Engineer: The target is the copper chaperone PCu(A)C from Stappiaceae: MQAEAVGIVVSNAVSPAVAPGIKTAAVYFTLANNSGSDADLVAVQSPAFAMAHFHKTAMADGLMTMEPVAQLSIPQGESVSFAPGSLHVMLMGAKKRFEAGDRFMLTLQFGTGTTLEVPVDVVKPGDMSGGSHDHSSMKMN

The starting antibody Fv, with heavy (HC) and light (LC) chains each numbered sequentially: VH: QVQLVQSGAEVKKPGASVKVSCKAFGYNFTFFTIHWVRQAPGQGLEWVGWIIPDTGVTRYAQKFQGRVTMTRDTSISTAYMELSRLRSDDTAVYYCARGALNKGAAFDSWGQGTMVTVSS VL: DIQMTQSPSSVSASVGDRVTIACQASQYINSDLNWYQQRPGKAPQLLIYKASSLQSGVPSRFSGSGSGTDFTLTINSLQPEDFATYYCQQYKKTPLTFGGGTKLEIK

Folding the sequences together gives this model.
């Protein structure tokens, strides 16, 4: 699934379903910048959730670190992958329960004021397991 | 029935400040960028900056940096633009406009405009 | 800053005519260009986004073309309501900038 705004393409936007009662969710996707200039991704939100943030996840010496990312620069001609164990969108305060097969909207906002609306498919949690696997080959379980 | 309704006309002296309001109706205020654009009498359009209502993040045209402040109150779906140290060449109609989804930085809804006149 | 130059600054035409308005960017902007119509005493209204995409509710007699630095708005078969001022606007980089406008007057 793709969303496109003037040479910026978001593909494979997915969110693993969470257990009942859990109000947080993660979103993963690939963002390709073919717009002809560097792009600044400066905000994210979803009408289905109270809050949304960009986060970076890293593992060092067996410790997981997770820090907010205020904005991301995506150089012209490059792609950024939001994948387990690296970058993701963290959504908080879900307004309804989402199950595999459901869909919700994500809004990405860029430094020029460009706003891109992205459909996100809710998938079985297992498809996002498997650690360092290439996101194009991940399976839900 | 998207609508942006702006505060009324203002007459100011050089050196003063003005604060223009822009109240949004008919859509979820927090999900669309609000831009401010001005038009001097008989002249073209000039972009002043934008605000993201959800986060309060702003970006201003460099010529206004240090004189303009954009804010919002999400509880009443209202954006504000304050311009300080006014001078006669700030005389213009000031528009707020909503940034469209999936259309680059296109402005798909505009307020009616607020005339700000700066004269001694 | 990216400067946008519109030509002509004004044009006189009759109902039924075809009119072409040009917009040139001072640097490469891909297709990051919008067109607006402004009737006297009114706020601008979006006509065309992303250089060539027609905004919802805009009559099909309006079309946009071009990429890179050179862009064109075309109005086929002018109607009385089309007499207004037209602006292009780039969004490749901040500050967002507009062309100087083209006033379309009835002949």
């Amino acid at each position: 699934m793709q969303a496109e705004a003037v040479g910026i393409v978001v593909s494979n936007a997915v969110s693993p379903a969470v257990a009942p009662g859990i109000k947080t969710a993660a979103v993963y996707f690939t963002l390709a910048n073919n717009s002809g200039s560097d792009a600044d991704l400066v905000a994210v939100q979803s009408p289905a959730f109270a809050m949304a943030h960009f986060h970076k996840t890293a593992m060092a010496d067996g410790l997981m670190t997770m820090e907010p990312v205020a904005q991301l620069s995506i150089p012209q001609g490059e792609s950024v992958s939001f994948a387990p164990g690296s970058l993701h969108v963290m959504l908080m305060g879900a307004k309804k329960r989402f199950e595999a097969g459901d869909r919700f909207m994500l809004t990405l906002q860029f430094g020029t004021g460009t706003t891109l609306e992205v459909p996100v498919d809710v998938v079985k949690p297992g498809d996002m397991s498997g650690g360092s696997h290439d996101h194009s080959s991940m399976k839900m379980n | 029935q998207v609508q942006l309704v702006q505060s009324g006309a203002e007459v100011k002296k050089p050196g003063a400040s003005v604060k223009v309001s822009c109240k949004a109706f008919g859509y979820n205020f927090t999900f669309f960028t609000i831009h401010w654009v001005r038009q001097a009498p008989g002249q073209g359009l000039e972009w002043v900056g934008w605000i993201i209502p959800d986060t309060g993040v702003t970006r201003y045209a460099q010529k206004f940096q240090g004189r303009v402040t954009m804010t919002r109150d999400t509880s009443i779906s209202t954006a504000y633009m304050e311009l300080s140290r006014l001078r006669s060449d700030d005389t213009a109609v000031y528009y707020c406009a909503r940034g469209a989804l999936n259309k680059g930085a296109a402005f798909d809804s505009w307020g009616q405009g607020t005339m700000v006149t700066v004269s001694s | 800053d990216i400067q946008m130059t519109q030509s002509p600054s004004s044009v006189s035409a009759s109902v039924g005519d075809r009119v072409t308005i040009a917009c040139q960017a001072s640097q490469y902007i891909n297709s990051d260009l919008n067109w607006y119509q402004q009737r006297p005493g009114k706020a601008p209204q979006l006509l065309i986004y992303k250089a060539s995409s027609l905004q919802s509710g805009v009559p099909s007699r309006f079309s946009g073309s071009g990429s890179g630095t050179d862009f064109t708005l075309t109005i086929n078969s002018l109607q009385p309501e089309d007499f207004a001022t037209y602006y292009c606007q780039q969004y490749k980089k901040t500050p967002l900038t507009f062309g100087g406008g083209t006033k379309l007057e009835i002949k």

Analyst: Every structure and binding outcome here is a computed prediction, not a measurement.

Engineer: The first mutant combines HC Leu101 to Phe and HC Gly104 to Ala in CDR-H3. The leucine rests against target Thr115, and the glycine grazes target Val6 and Gly113 through Thr115. Is this an improvement or a regression?

Analyst: A large predicted regression, with no reliable binding pose. Both side chains grow and may crowd the target strand around Thr115, but their effects can't be separated.

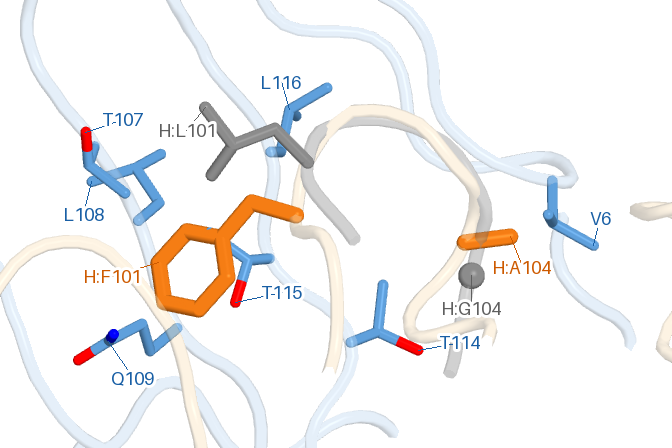
HC Leu101 to Phe and Gly104 to Ala are overlaid on the earlier pose near target Val6, Thr114 and Thr115, with old side chains gray, new ones orange and target residues blue. Throughout, dashed lines are the polar contacts of just the one model drawn; the description keeps to bonds found in a majority of the models.

Engineer: HC Ile52 in CDR-H2 touches target Gln109, and LC Asn30 in CDR-L1 hydrogen-bonds to the backbone of target Ser35. Do HC Ile52 to Thr and LC Asn30 to Thr bring stronger binding?

Analyst: No, predicted binding weakens, and the antibody's placement becomes uncertain. Threonine may offer too little nonpolar surface at the first site, or too little reach at the second.

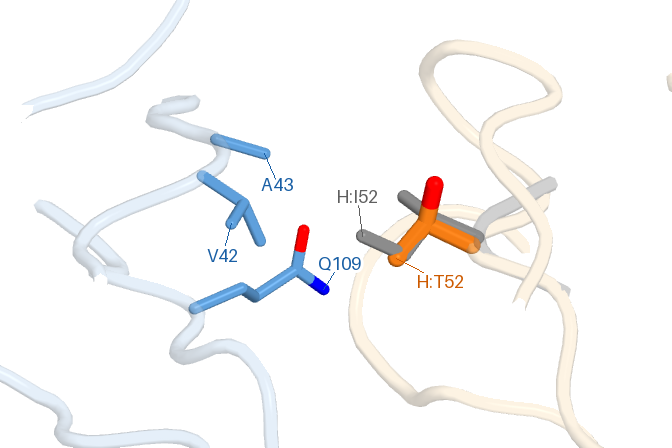
HC Ile52 to Thr is overlaid on the earlier pose beside target Val42, Ala43 and Gln109.

Engineer: LC Lys92 in CDR-L3 lies against target Ser37. Does LC Lys92 to Asn reduce binding?

Analyst: No, it increases predicted binding, making this the best design so far. The asparagine only brushes target Ser35, Ser37 and Thr112, and HC Phe31 loses its backbone hydrogen bond to target Gln45, so the contacts don't explain the gain.

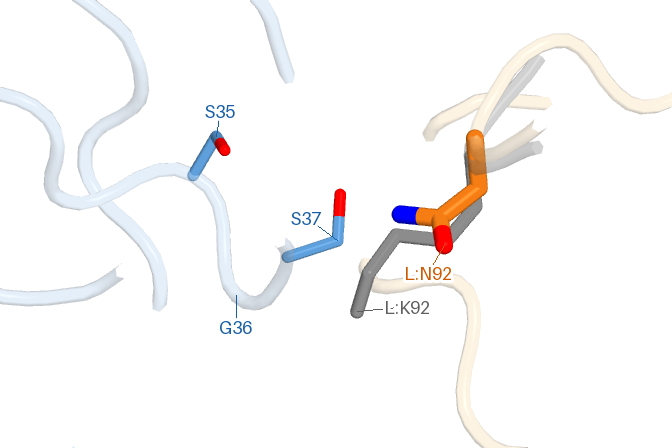
LC Lys92 to Asn is shown with target Ser35, Gly36 and Ser37.

Engineer: Keeping LC Asn92, take HC Ile52 to Thr with HC Arg59 to Thr. The isoleucine meets target Gln109, while the arginine, also in CDR-H2, forms a salt bridge with target Asp40 and touches Gly111. Would binding remain the same?

Analyst: No, it is expected to fall sharply. No dependable pose emerges. Threonine cannot replace the salt bridge, which plausibly adds to any cost of shortening the isoleucine.

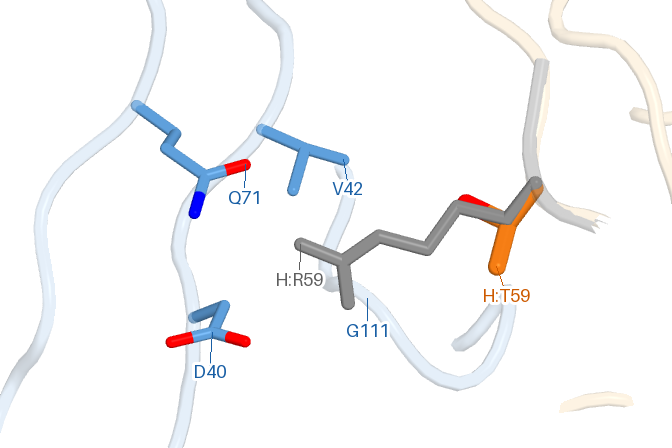
HC Arg59 to Thr is overlaid on the earlier pose near target Asp40 and Gly111.

Engineer: HC Phe31 in CDR-H1 covers target Gln45, Ser46 and Pro47. HC Asn102 in CDR-H3 pairs backbones with target Thr115 and hydrogen-bonds to both the backbone and side chain of target Glu117. Should HC Phe31 to His with HC Asn102 to Lys go into affinity maturation?

Analyst: No, the pair severely undermines modelled binding and leaves the pose unresolved. Histidine is a more polar partner for proline, and lysine lacks asparagine's amide. Either could be responsible.

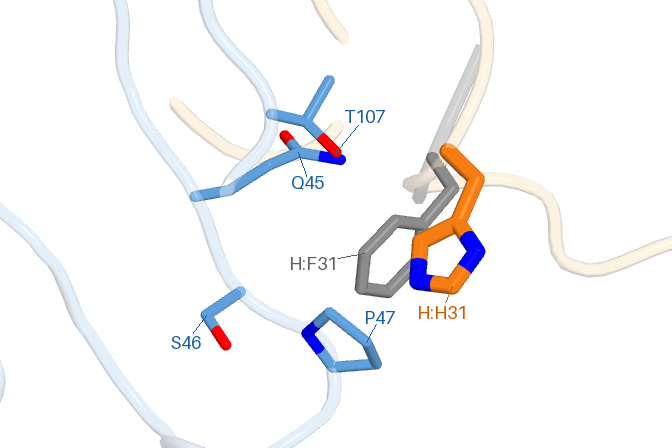
HC Phe31 to His is overlaid on the earlier pose beside target Gln45, Ser46 and Pro47.

Engineer: LC Asn92 lightly touches target Ser35, Ser37 and Thr112. Assess whether LC Asn92 to His damages binding.

Analyst: It doesn't; predicted binding is about the same, and asparagine stays. Histidine settles against target Gly36 and Ser37, suggesting that extra packing on this loop earns little.

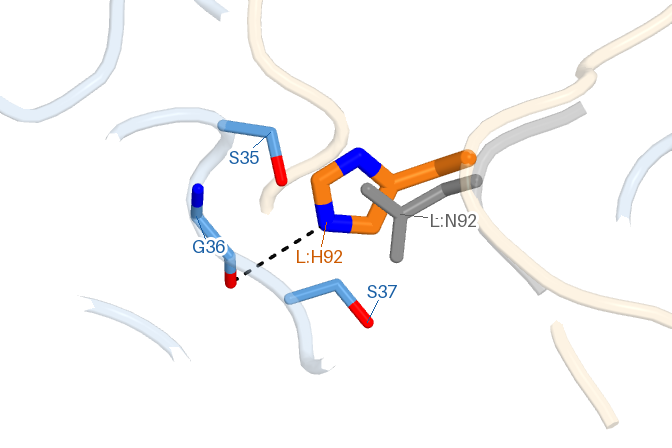
LC Asn92 to His appears beside target Ser35, Gly36 and Ser37.

Engineer: Next are HC Asn102 to Asp and LC Tyr91 to Gly. The asparagine bonds to target Thr115 and Glu117, and the CDR-L3 tyrosine to the backbone of target Asn141. Improvement or regression?

Analyst: A steep regression in predicted binding, without a trustworthy pose. Aspartate may be repelled by target Glu117, though this mutant doesn't separate that from losing the tyrosine.

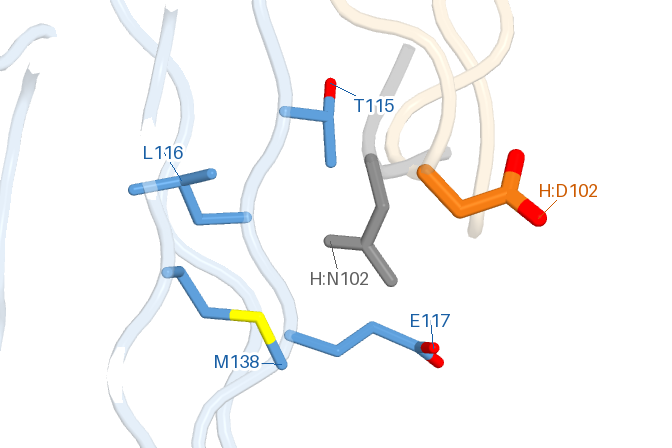
HC Asn102 to Asp is overlaid on the earlier pose near target Thr115 and Glu117.

Engineer: HC Thr33 in CDR-H1 skims target Gln109, Gly113 and Thr115, while HC Leu101 leans on target Thr115 and Glu117. Do HC Thr33 to Val and HC Leu101 to Arg strengthen binding?

Analyst: Yes, much stronger binding is predicted, and both join the best design so far. The arginine forms a salt bridge with target Glu117 and hydrogen bonds to Gln45 and Thr107, while the valine only grazes target Gln109 and Gly113. LC Asn92 gains a hydrogen bond to the backbone of target Ser35, although some packing on target Gln45 and Ser46 is lost. A positive charge probably suits this polar, acidic patch better than leucine does, but the valine may also contribute.

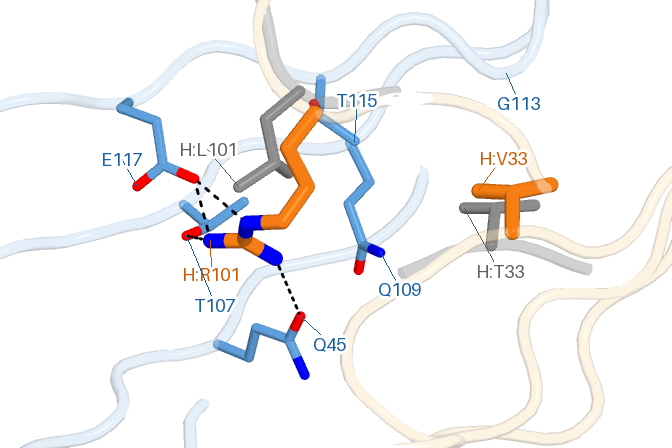
HC Leu101 to Arg and Thr33 to Val are shown with target Gln45, Thr107, Gln109 and Glu117.

Engineer: HC His35 just reaches target Thr112 and Gly113. Does HC His35 to Leu reduce binding?

Analyst: Yes, modelled binding drops. Leucine makes no consistent target contact. Such faint contacts explain little, though histidine might also help support the neighbouring antibody loops.

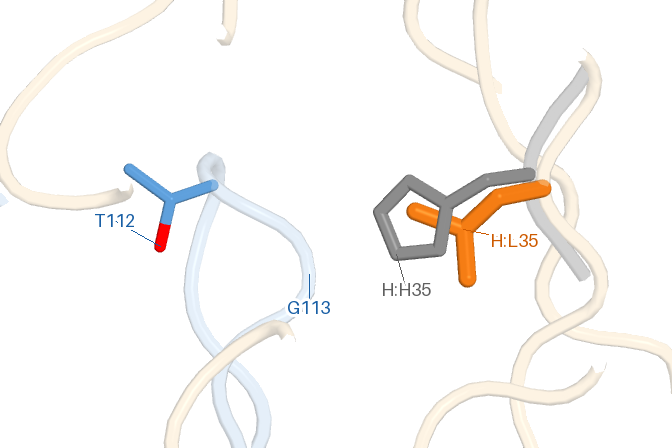
HC His35 to Leu appears near target Thr112 and Gly113.

Engineer: HC Arg59 now pairs with target Asp40 and hydrogen-bonds to Gln71. LC Asn30 brushes target Ala5 through Gly7, Asn34 and Ser35. With only HC Arg59 to Asn and LC Asn30 to Asp, would binding stay the same?

Analyst: No, it is predicted to decrease greatly. HC Asn59 and LC Asp30 hydrogen-bond to the target backbone at Gly111 and Gly36 respectively, but the salt bridge disappears, as does the bond from LC Asn92 to target Ser35. The new bonds apparently cannot cover those losses.

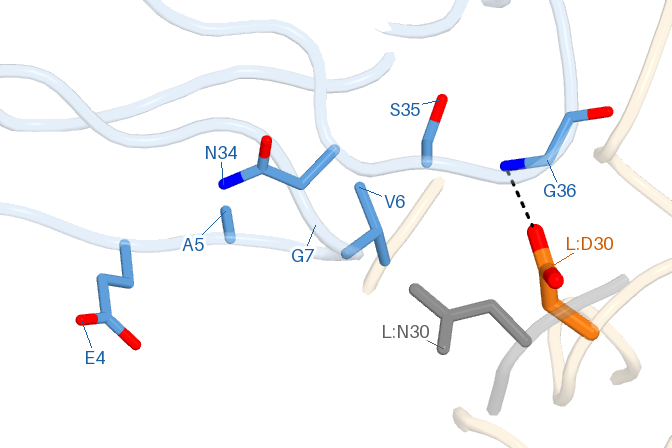
LC Asn30 to Asp is shown with target Val6, Asn34, Ser35 and Gly36.

Engineer: HC Gly104 grazes target Thr114 and Thr115, and LC Thr94 in CDR-L3 sits against target Thr112. Should HC Gly104 to Ala and LC Thr94 to Arg go forward?

Analyst: No, they are predicted to undermine binding badly. The pose is uncertain, but either larger side chain might obstruct the approach to target Thr112 through Thr115.

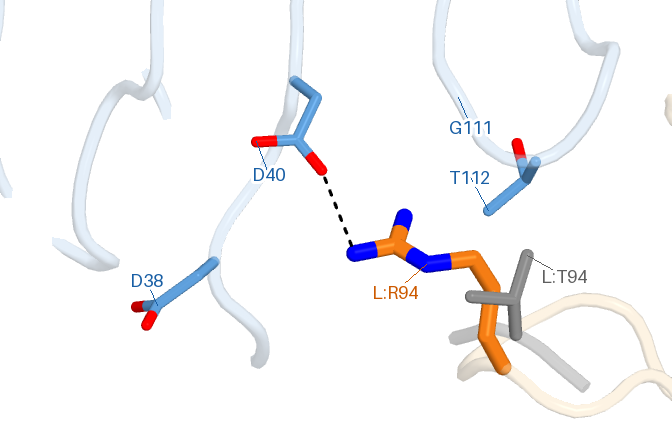
LC Thr94 to Arg appears with target Asp38, Asp40, Gly111 and Thr112.

Engineer: HC Asn102 hydrogen-bonds to target Thr115 and the backbone of Glu117. Assess whether HC Asn102 to Lys alone damages binding.

Analyst: It does; computed binding suffers heavily. Lysine still touches target Glu117, but both hydrogen bonds vanish. HC Trp50 also loses contact with target Gly113, while LC Asn30 regains its bond to target Ser35. Hydrogen-bond geometry seems to matter more here than an opposite charge.

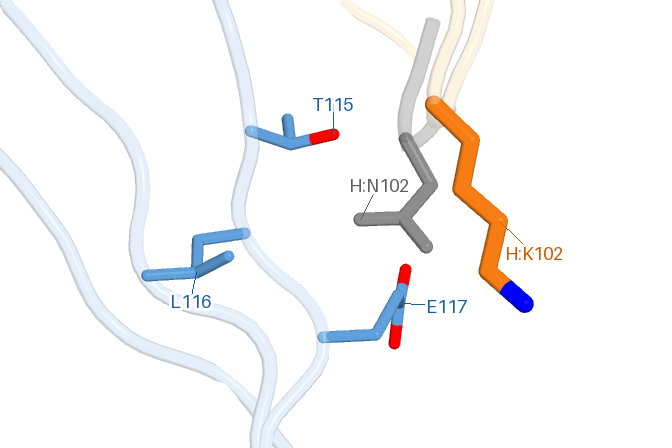
HC Asn102 to Lys is shown beside target Thr115, Leu116 and Glu117.

Engineer: Consider HC Arg59 to Gln with HC Gly104 to Leu. The arginine engages target Asp40 and Gln71, and the glycine skims target Thr114 and Thr115. Does this improve on the best design so far, or regress?

Analyst: Predicted binding regresses a long way, with no settled pose. Glutamine lacks the charge for a salt bridge, and leucine may not fit where glycine does. Either or both could matter.

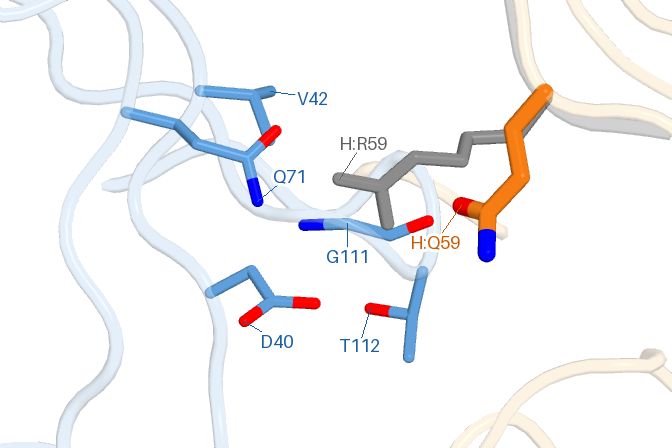
HC Arg59 to Gln is overlaid on the earlier pose near target Asp40 and Gln71.

Engineer: HC Asn102 to Gln lengthens the residue that bonds to target Thr115 and Glu117 by one carbon. Does stronger binding result?

Analyst: No, modelled binding weakens. Glutamine rests against target Glu117 but makes neither hydrogen bond. Since it keeps the amide, side-chain length probably matters too.

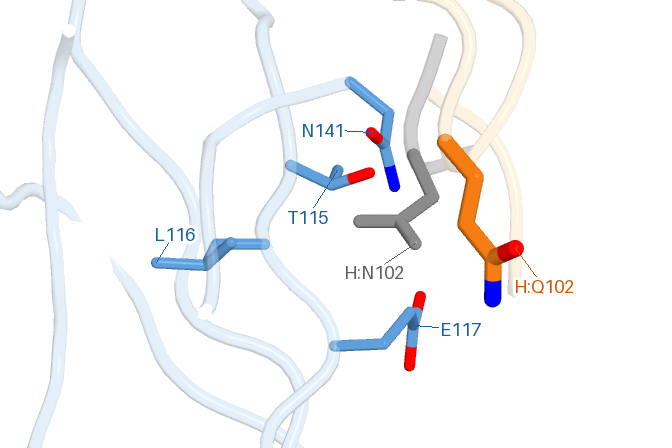
HC Asn102 to Gln appears with target Thr115, Glu117 and Asn141.

Engineer: HC Phe31 now lies on target Pro47, and HC Ala105 in CDR-H3 lightly contacts target Thr112 through Thr114. Do HC Phe31 to His and HC Ala105 to Glu reduce binding?

Analyst: Yes, a large reduction is predicted, and no pose is convincing. Burying glutamate against an uncharged turn could be costly, as could weaker packing on the proline. Neither is isolated.

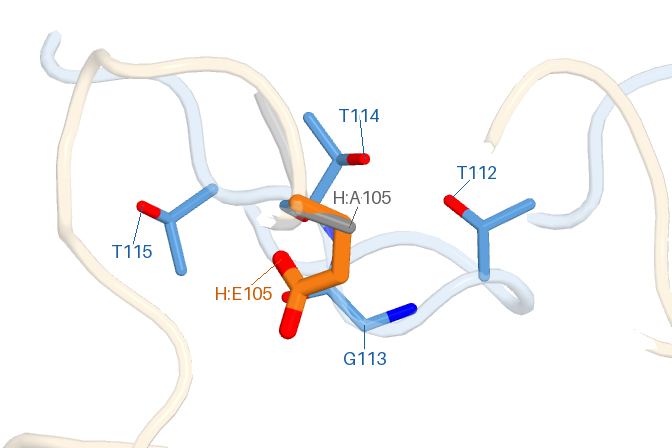
HC Ala105 to Glu is shown beside target Thr112 through Thr115.

Engineer: Take HC Arg59 to His and HC Gly104 to Tyr, replacing the partner of target Asp40 and Gln71 and the glycine beside target Thr114 and Thr115. Would binding be unchanged?

Analyst: No, it is expected to drop steeply, and the complex has no clear arrangement. Histidine is shorter than arginine and mostly neutral, while tyrosine may clash with the target strand or distort CDR-H3.

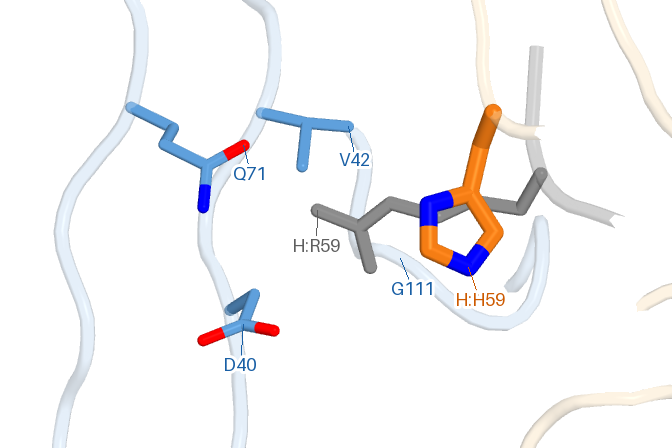
HC Arg59 to His appears with target Asp40, Val42, Gln71 and Gly111.

Engineer: HC Val57 in CDR-H2 has no lasting target contact, and LC Tyr91 now only brushes target Thr112 and Thr114. Should HC Val57 to Lys and LC Tyr91 to Gly go into affinity maturation?

Analyst: Yes, they boost predicted binding, and both are kept. Lysine hydrogen-bonds to the backbones of target Val42 and Ala70, while glycine grazes target Thr112. Heavy-chain packing extends to target Ala43, Ser46 and Gly113, although HC Arg59 and HC Arg101 lose their respective bonds to target Gln71 and Gln45. Lysine's reach to backbone carbonyls is a plausible cause, but removing the tyrosine may also let the interface resettle.

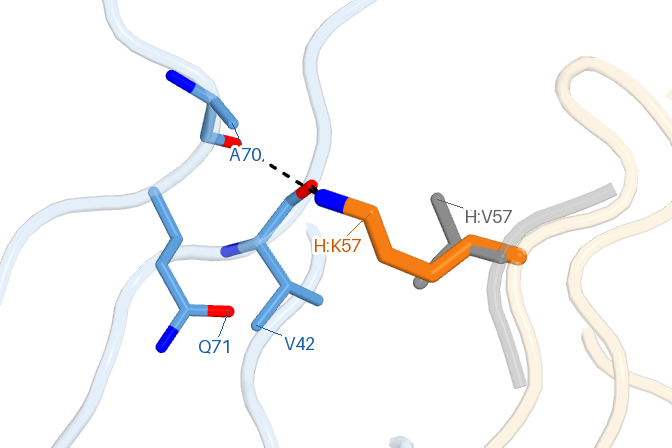
HC Val57 to Lys is shown with target Val42, Ala70 and Gln71.

Engineer: Which design is best overall?

Analyst: That one, with far better predicted binding than the start. It carries HC Thr33 to Val, Val57 to Lys and Leu101 to Arg, plus LC Tyr91 to Gly and Lys92 to Asn: VH: QVQLVQSGAEVKKPGASVKVSCKAFGYNFTFFVIHWVRQAPGQGLEWVGWIIPDTGKTRYAQKFQGRVTMTRDTSISTAYMELSRLRSDDTAVYYCARGARNKGAAFDSWGQGTMVTVSS VL: DIQMTQSPSSVSASVGDRVTIACQASQYINSDLNWYQQRPGKAPQLLIYKASSLQSGVPSRFSGSGSGTDFTLTINSLQPEDFATYYCQQGNKTPLTFGGGTKLEIK

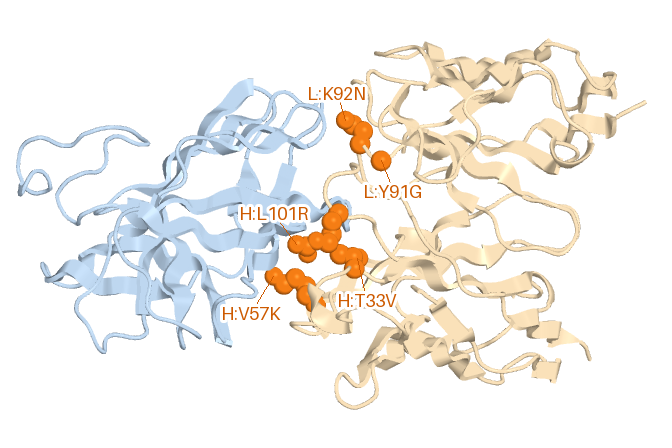
The whole final complex shows the target in pale blue and the antibody in pale orange, with side chains that differ from the start as orange spheres.

Engineer: What does this target want from a binder?

Analyst: The predictions favor long, positive side chains at particular sites: HC Arg59 at target Asp40, HC Arg101 at target Glu117, and HC Lys57 at the backbone of target Val42 and Ala70, though the latter two each arrive with a second mutation. They favor the short amide of HC Asn102 along target Thr115 to Glu117, and histidine over leucine at HC position 35. Asparagine or histidine serves at LC position 92. Nonpolar packing comes from HC Phe31 on target Pro47, HC Trp50 on target Val42, Gly111 and Gly113, and HC Ile52 on target Ala43 and Gln109.

They argue against lengthening HC Asn102, even to add a positive charge. On the evidence of paired mutations only, they also disfavor replacing HC Arg59, making HC Phe31 or Ile52 more polar, and adding bulk at HC Gly104, HC Ala105 or LC Thr94, which face target Thr112 through Thr115.